Binding a charged face of ribosomal protein L9

The site on 50S ribosomal protein L9 from the Parcubacteria group posed a problem of competing with water. Glutamates and lysines crowded a helical face that ran into a short loop beside several strands. Such groups are comfortably hydrated, and a binder that covers them has to offer something in return.

The target sequence, possibly a single domain of the protein, was: MKISTTIEKTAEEELKKIQELASGIDGFEVTIQVKVGEEGQLFESINQQKISDKLKDSGFEVKKSQIDLPDPIKELGEFPVKINLEHNLEAEIKVIVAEEKI

The starting design, a 93-residue minibinder, was: MEKEFEELVEIYKELREIASELYEELGENKLVENVFKVQDKKAERWVRKFEEAVENGASEEDKEWLKRRMAQLIRISLLFIFQIIRMIEEKNQ

All structures and binding effects here were calculated, not measured. The binder met the target through its second and third helices. Each round tested replacements on the working design, the best so far. Residues below belong to the binder unless marked as the target's.

The first round paired Lys42Glu in helix 2 with Gln72Pro in helix 3. Lys42 had hydrogen-bonded to the backbone of target Gly24 and Asp26, while Gln72 lay against target Asp26 and bonded to the backbone of target Glu90. The predicted verdict was severely detrimental, and both were discarded. No reliable bound arrangement emerged. Glutamate cannot donate lysine's hydrogen bonds and proline disrupts helices, so either could have been responsible.

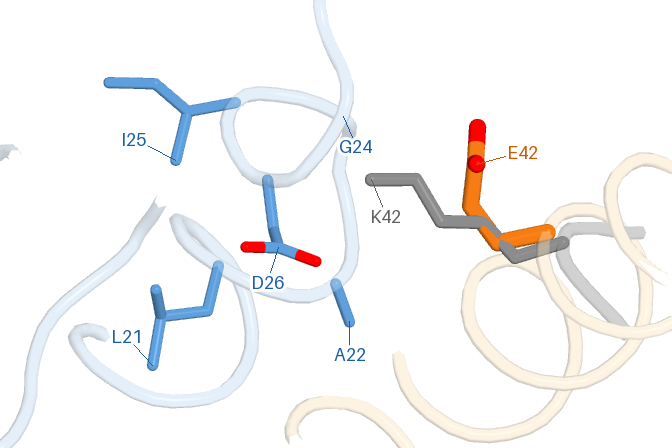
Lys42Glu overlaid on the earlier pose near target Gly24 and Asp26, with the old side chain gray, the new one orange and target residues blue. Throughout, dashed lines are the polar contacts of just the one model drawn; only those that persist from model to model count as bonds in the text.

Round two combined Leu79Met and Phe80Trp in helix 3. Both original residues had rested on target Ile18, and Phe80 also on target Leu15. According to the model, the pair probably left affinity unaltered, and it was dropped. The binder shifted, placing Met79 against target Gln19 and Leu89, and Trp80 against target Lys16 and Gln19. Val35 and Val38 lost packing, perhaps cancelling the gains.

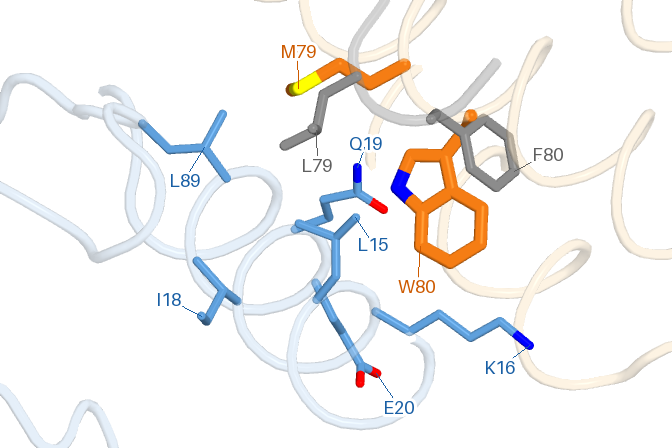
Leu79Met and Phe80Trp among target Leu15, Lys16, Ile18, Gln19 and Leu89.

Round three tried Met87Glu in helix 3, where methionine had packed against target Leu15. The predicted hold was neither tighter nor looser, so methionine stayed. In a shifted pose, Glu87 formed a salt bridge with target Lys16. The ion pair may only have repaid the lost hydrophobic contact.

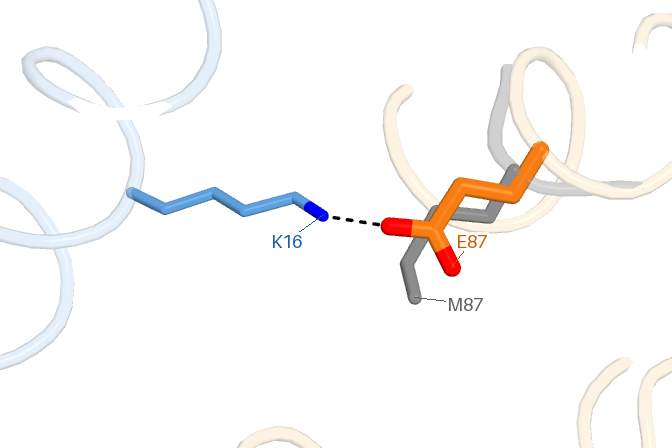
Met87Glu beside target Lys16, with the old binder overlaid on the new pose.

Round four shortened two helix 3 side chains with Gln72Asn and Gln83Ala. Gln72 had touched target Asp26 and Glu90, and Gln83 target Glu14. The computed effect was inconsequential, and neither was kept. Asn72 preserved its predecessor's contacts and added a hydrogen bond to target Asp26, while Ala83 merely grazed target Leu15. Small gains and losses plausibly balanced.

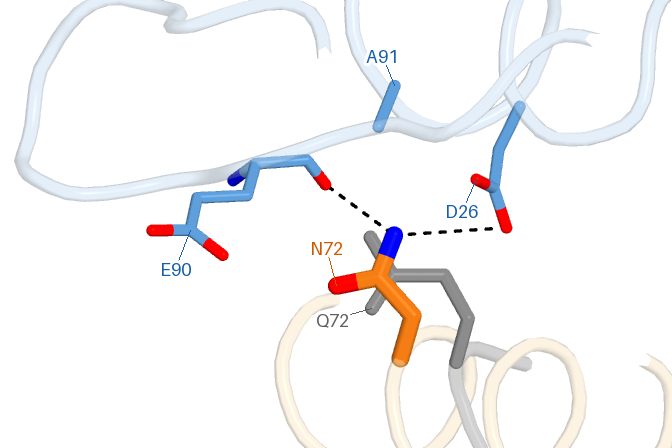
Gln72Asn near target Asp26, Glu90 and Ala91.

Round five joined Leu31Phe in helix 2 with Leu79Ile. Leu31 had only brushed target Glu12 and Gln19, and Leu79 had packed on target Ile18. The model suggested no change in affinity, and the working design stood. As the binder moved, Phe31 reached target Lys16 and Glu20, and Ile79 met target Leu89. Packing on target Leu15, Leu21 and Ala22 was lost, so contact seemed merely redistributed.

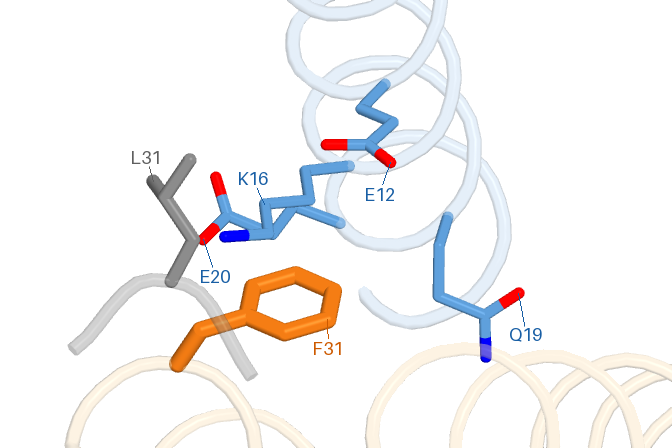
Leu31Phe near target Glu12, Lys16, Gln19 and Glu20.

Round six introduced Lys49Arg in helix 2 and Ile76Tyr in helix 3. Lys49 had lacked a steady partner, and Ile76 had rested on target Leu21. The predicted hold became tighter, and both entered the working design. Arg49 formed a salt bridge with target Glu29, despite lying near target Lys94. Tyr76 spread across target Ala22, Ser23 and Asp26 and hydrogen-bonded to the backbone of target Glu90. Arginine's reach and tyrosine's polar-tipped ring both plausibly suited this surface, but their contributions could not be separated.

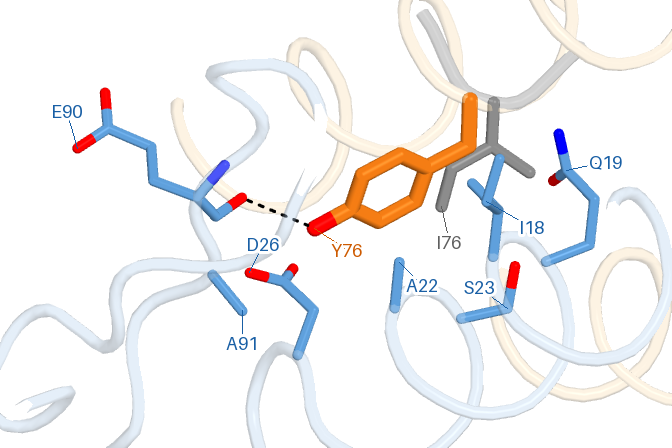
Ile76Tyr among target Ala22, Ser23, Asp26 and Glu90.

Round seven tested Val35Leu in helix 2, where valine had lain against target Gln19. The modelled verdict was neutral, and valine remained. Leu35 packed on target Glu20 instead, apparently trading one modest contact for another.

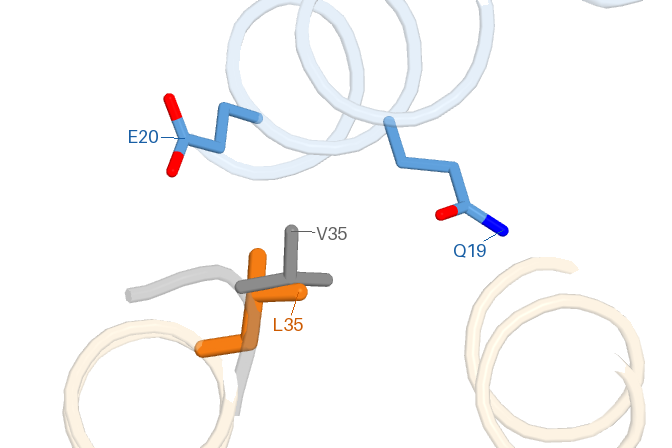
Val35Leu beside target Gln19 and Glu20.

Round eight reversed a charge near the end of helix 3 with Glu90Arg. The binder's Glu90 had scarcely reached target Glu8. By the model's estimate, affinity probably rose, and the replacement was carried forward. Arg90 formed a salt bridge with target Glu12. This lone change likely helped by turning an acid facing an acidic patch into a complementary partner.

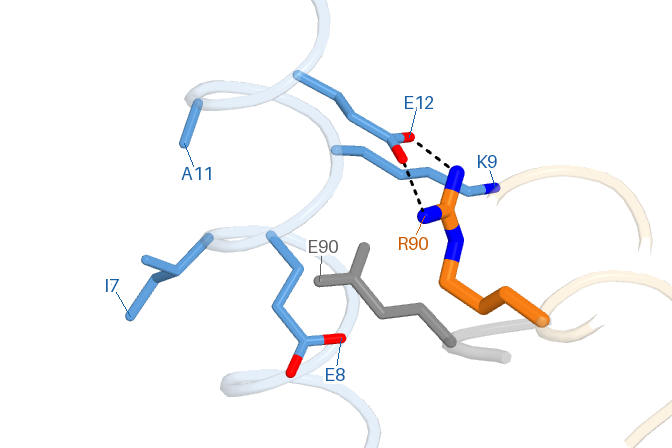
Glu90Arg near target Glu8, Lys9 and Glu12.

Round nine coupled Asn34Lys in helix 2 with Arg69Met in helix 3. Asn34 had just skimmed target Glu20, whereas Arg69 formed salt bridges with target Asp26 and Glu92. The computed hold was far looser, and the pair was rejected. The model found no dependable pose. Removing the positive charge between two target acids was a likely cause, though this round did not isolate it.

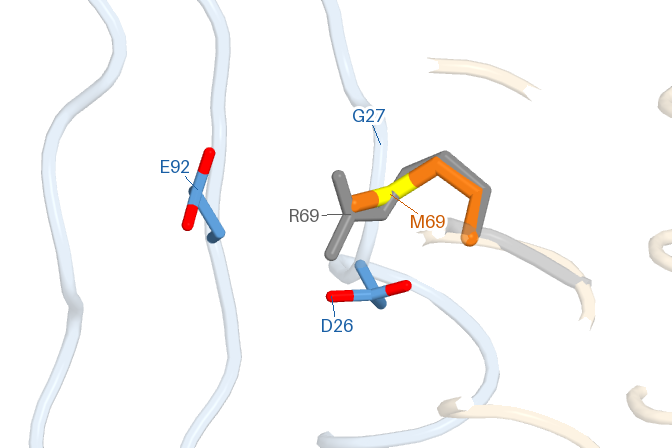
Arg69Met overlaid on the earlier pose near target Asp26, Gly27 and Glu92.

Round ten tried Leu79Asn. By then, leucine made only glancing contact with target Gln19 and Leu89. The predicted effect was negligible, and leucine stayed. Asn79 hydrogen-bonded to target Gln19, perhaps gaining no more than it gave up in bonds to water.

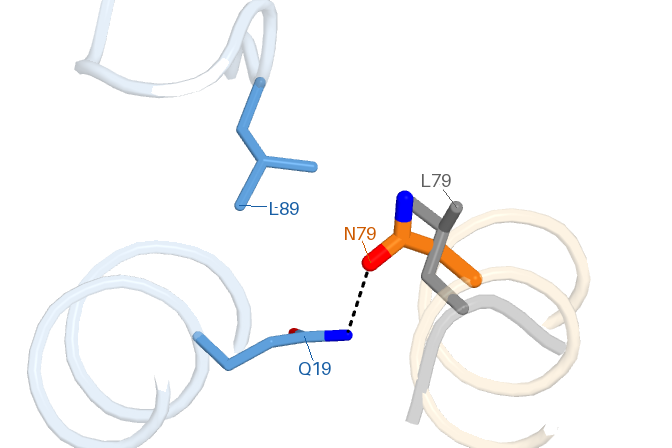
Leu79Asn near target Gln19 and Leu89.

Round eleven tested Gln39His in helix 2, where glutamine hydrogen-bonded to target Ser23. The model indicated that affinity was probably unchanged, and glutamine was retained. His39 made the same bond, suggesting that either polar group could serve, although Lys42 lost its bond to that serine's backbone.

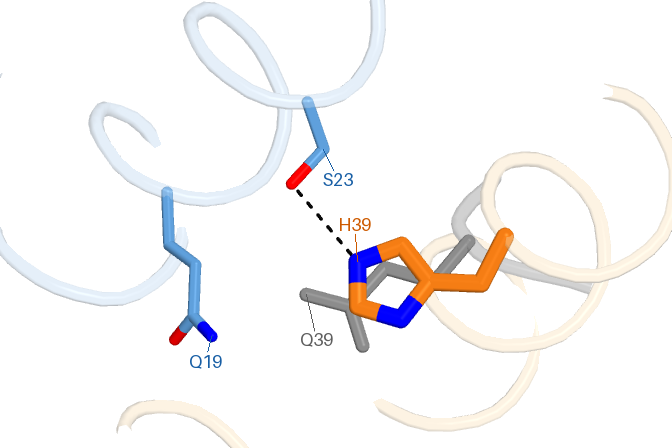
Gln39His beside target Gln19 and Ser23.

Round twelve made Arg86Ser in helix 3, at a position without steady target contact. The predicted hold loosened, so arginine stayed. Ser86 found no lasting partner either, while Gln39 lost its bond to target Ser23 and Met87 its packing on target Glu12. Local contacts did not explain the result; longer-range attraction or helix stability might have mattered.

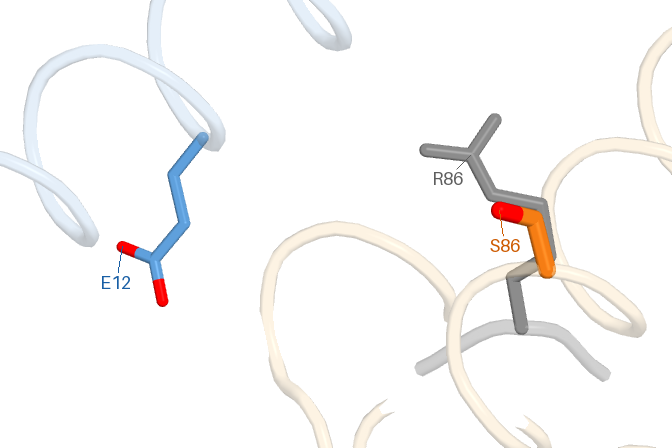
Arg86Ser shown with target Glu12.

Round thirteen tried Met87Val, with methionine now lying against target Glu12 and Lys16. The computed verdict was inconsequential, and valine was not adopted. Val87 kept only the contact with target Glu12, suggesting that methionine's packing on the lysine contributed little.

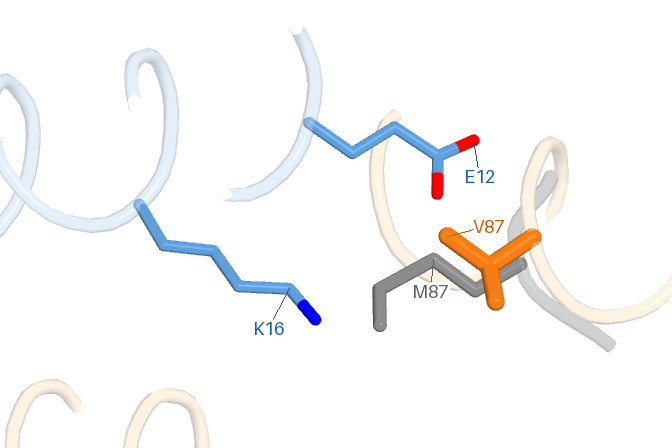
Met87Val near target Glu12 and Lys16.

Round fourteen combined Leu31Ala and Gln72Met. Leu31 had packed on target Lys16, and Gln72 on target Asp26. Modelled affinity probably stayed level, and both were set aside. Ala31 touched target Glu12, while Met72 lay against target Asp26 and Glu90. Both positions appeared tolerant, unless opposing effects had cancelled.

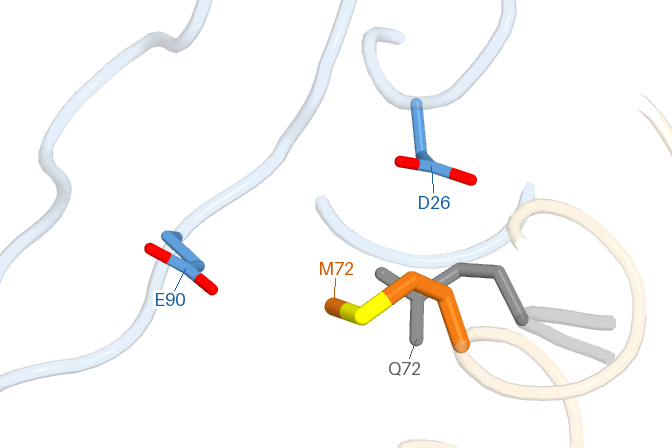
Gln72Met beside target Asp26 and Glu90.

Round fifteen brought together Asn34Lys and Met87Glu. Asn34 had hardly touched target Glu20, and Met87 had rested on target Glu12 and Lys16. The expected hold was tighter, and both joined the working design. Lys34 packed on target Glu20, and Glu87 formed a salt bridge with target Lys16 while lying close to the like charge of target Glu12. Arg68 lost its bridge to target Glu92. Better charge matching was a plausible reason. Met87Glu alone had been neutral in an earlier design, but that different background prevented crediting Lys34 alone.

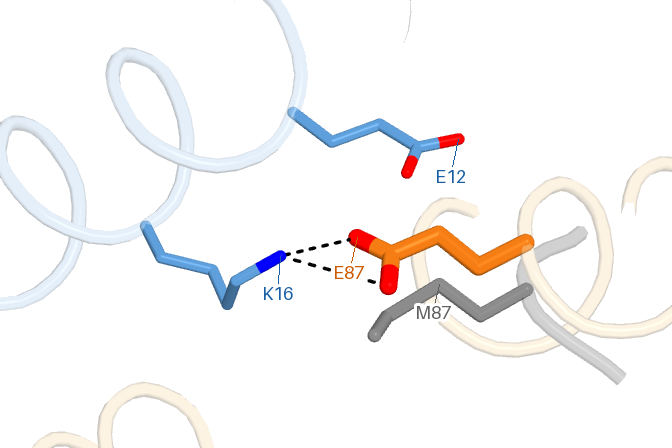
Met87Glu near target Glu12 and Lys16.

Round sixteen paired Leu31Ile with Arg69Tyr. Leu31 had packed on target Glu13 and Lys16, and Arg69 still bridged target Asp26 and Glu92. The predicted verdict was strongly detrimental, and neither was kept. The binder adopted a different pose, with Ile31 on target Glu8, Ala11 and Glu12, and Tyr69 on target Leu21, Ala22 and Leu89. Both variants lacking Arg69 had fared very poorly, pointing to its salt bridges as an anchor, though each carried a second replacement.

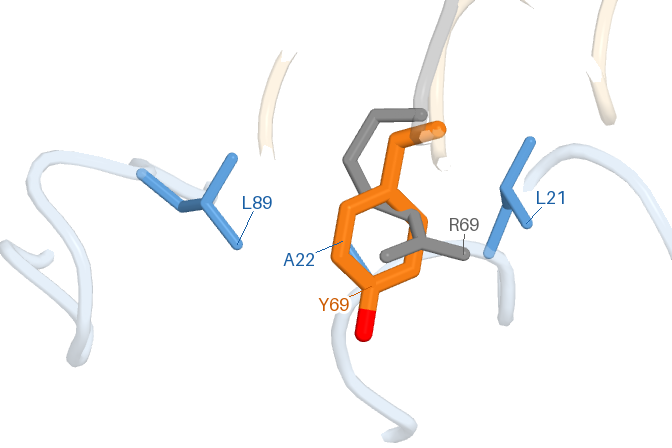
Arg69Tyr near target Leu21, Ala22 and Leu89, with the old binder overlaid on the new pose.

The best design overall came from round fifteen and carried Asn34Lys, Lys49Arg, Ile76Tyr, Met87Glu and Glu90Arg. It was predicted to bind far better than the starting design, with a confidently modelled interface.

Its sequence was: MEKEFEELVEIYKELREIASELYEELGENKLVEKVFKVQDKKAERWVRRFEEAVENGASEEDKEWLKRRMAQLIRYSLLFIFQIIREIERKNQ

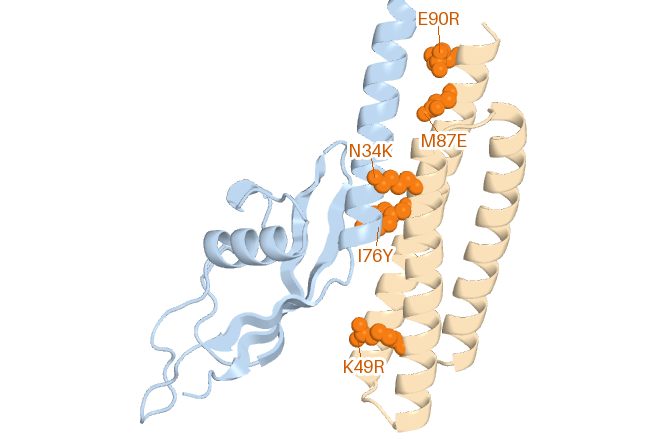
The whole final complex, with the target pale blue, the binder pale orange and side chains that differ from the start as orange spheres.

For this target, the predictions favored charges matched to their neighbours. The clearest case was Arg90 against target Glu12. Arg69 between target Asp26 and Glu92, and Lys42 donating hydrogen bonds to the target backbone at Ser23, Gly24 and Asp26, appeared to anchor the loop region. Two pairs were favored jointly: Arg49 facing target Glu29 with Tyr76 supplying a ring and a hydroxyl, and Lys34 by target Glu20 with Glu87 by target Lys16. Aromatic Trp46, Trp65 and Phe80 provided packing, although only position 80 was varied, and position 39 accepted either glutamine or histidine as a partner for target Ser23.

The predictions gave little reason to adjust hydrophobic bulk at positions 31, 35, 79 or 80. They argued against an acid at position 90 and against trimming Arg86 to serine, despite its lack of steady contact. On the less direct evidence of paired replacements, they also disfavored removing the positive charge at 69, reversing it at 42, or placing proline within helix 3.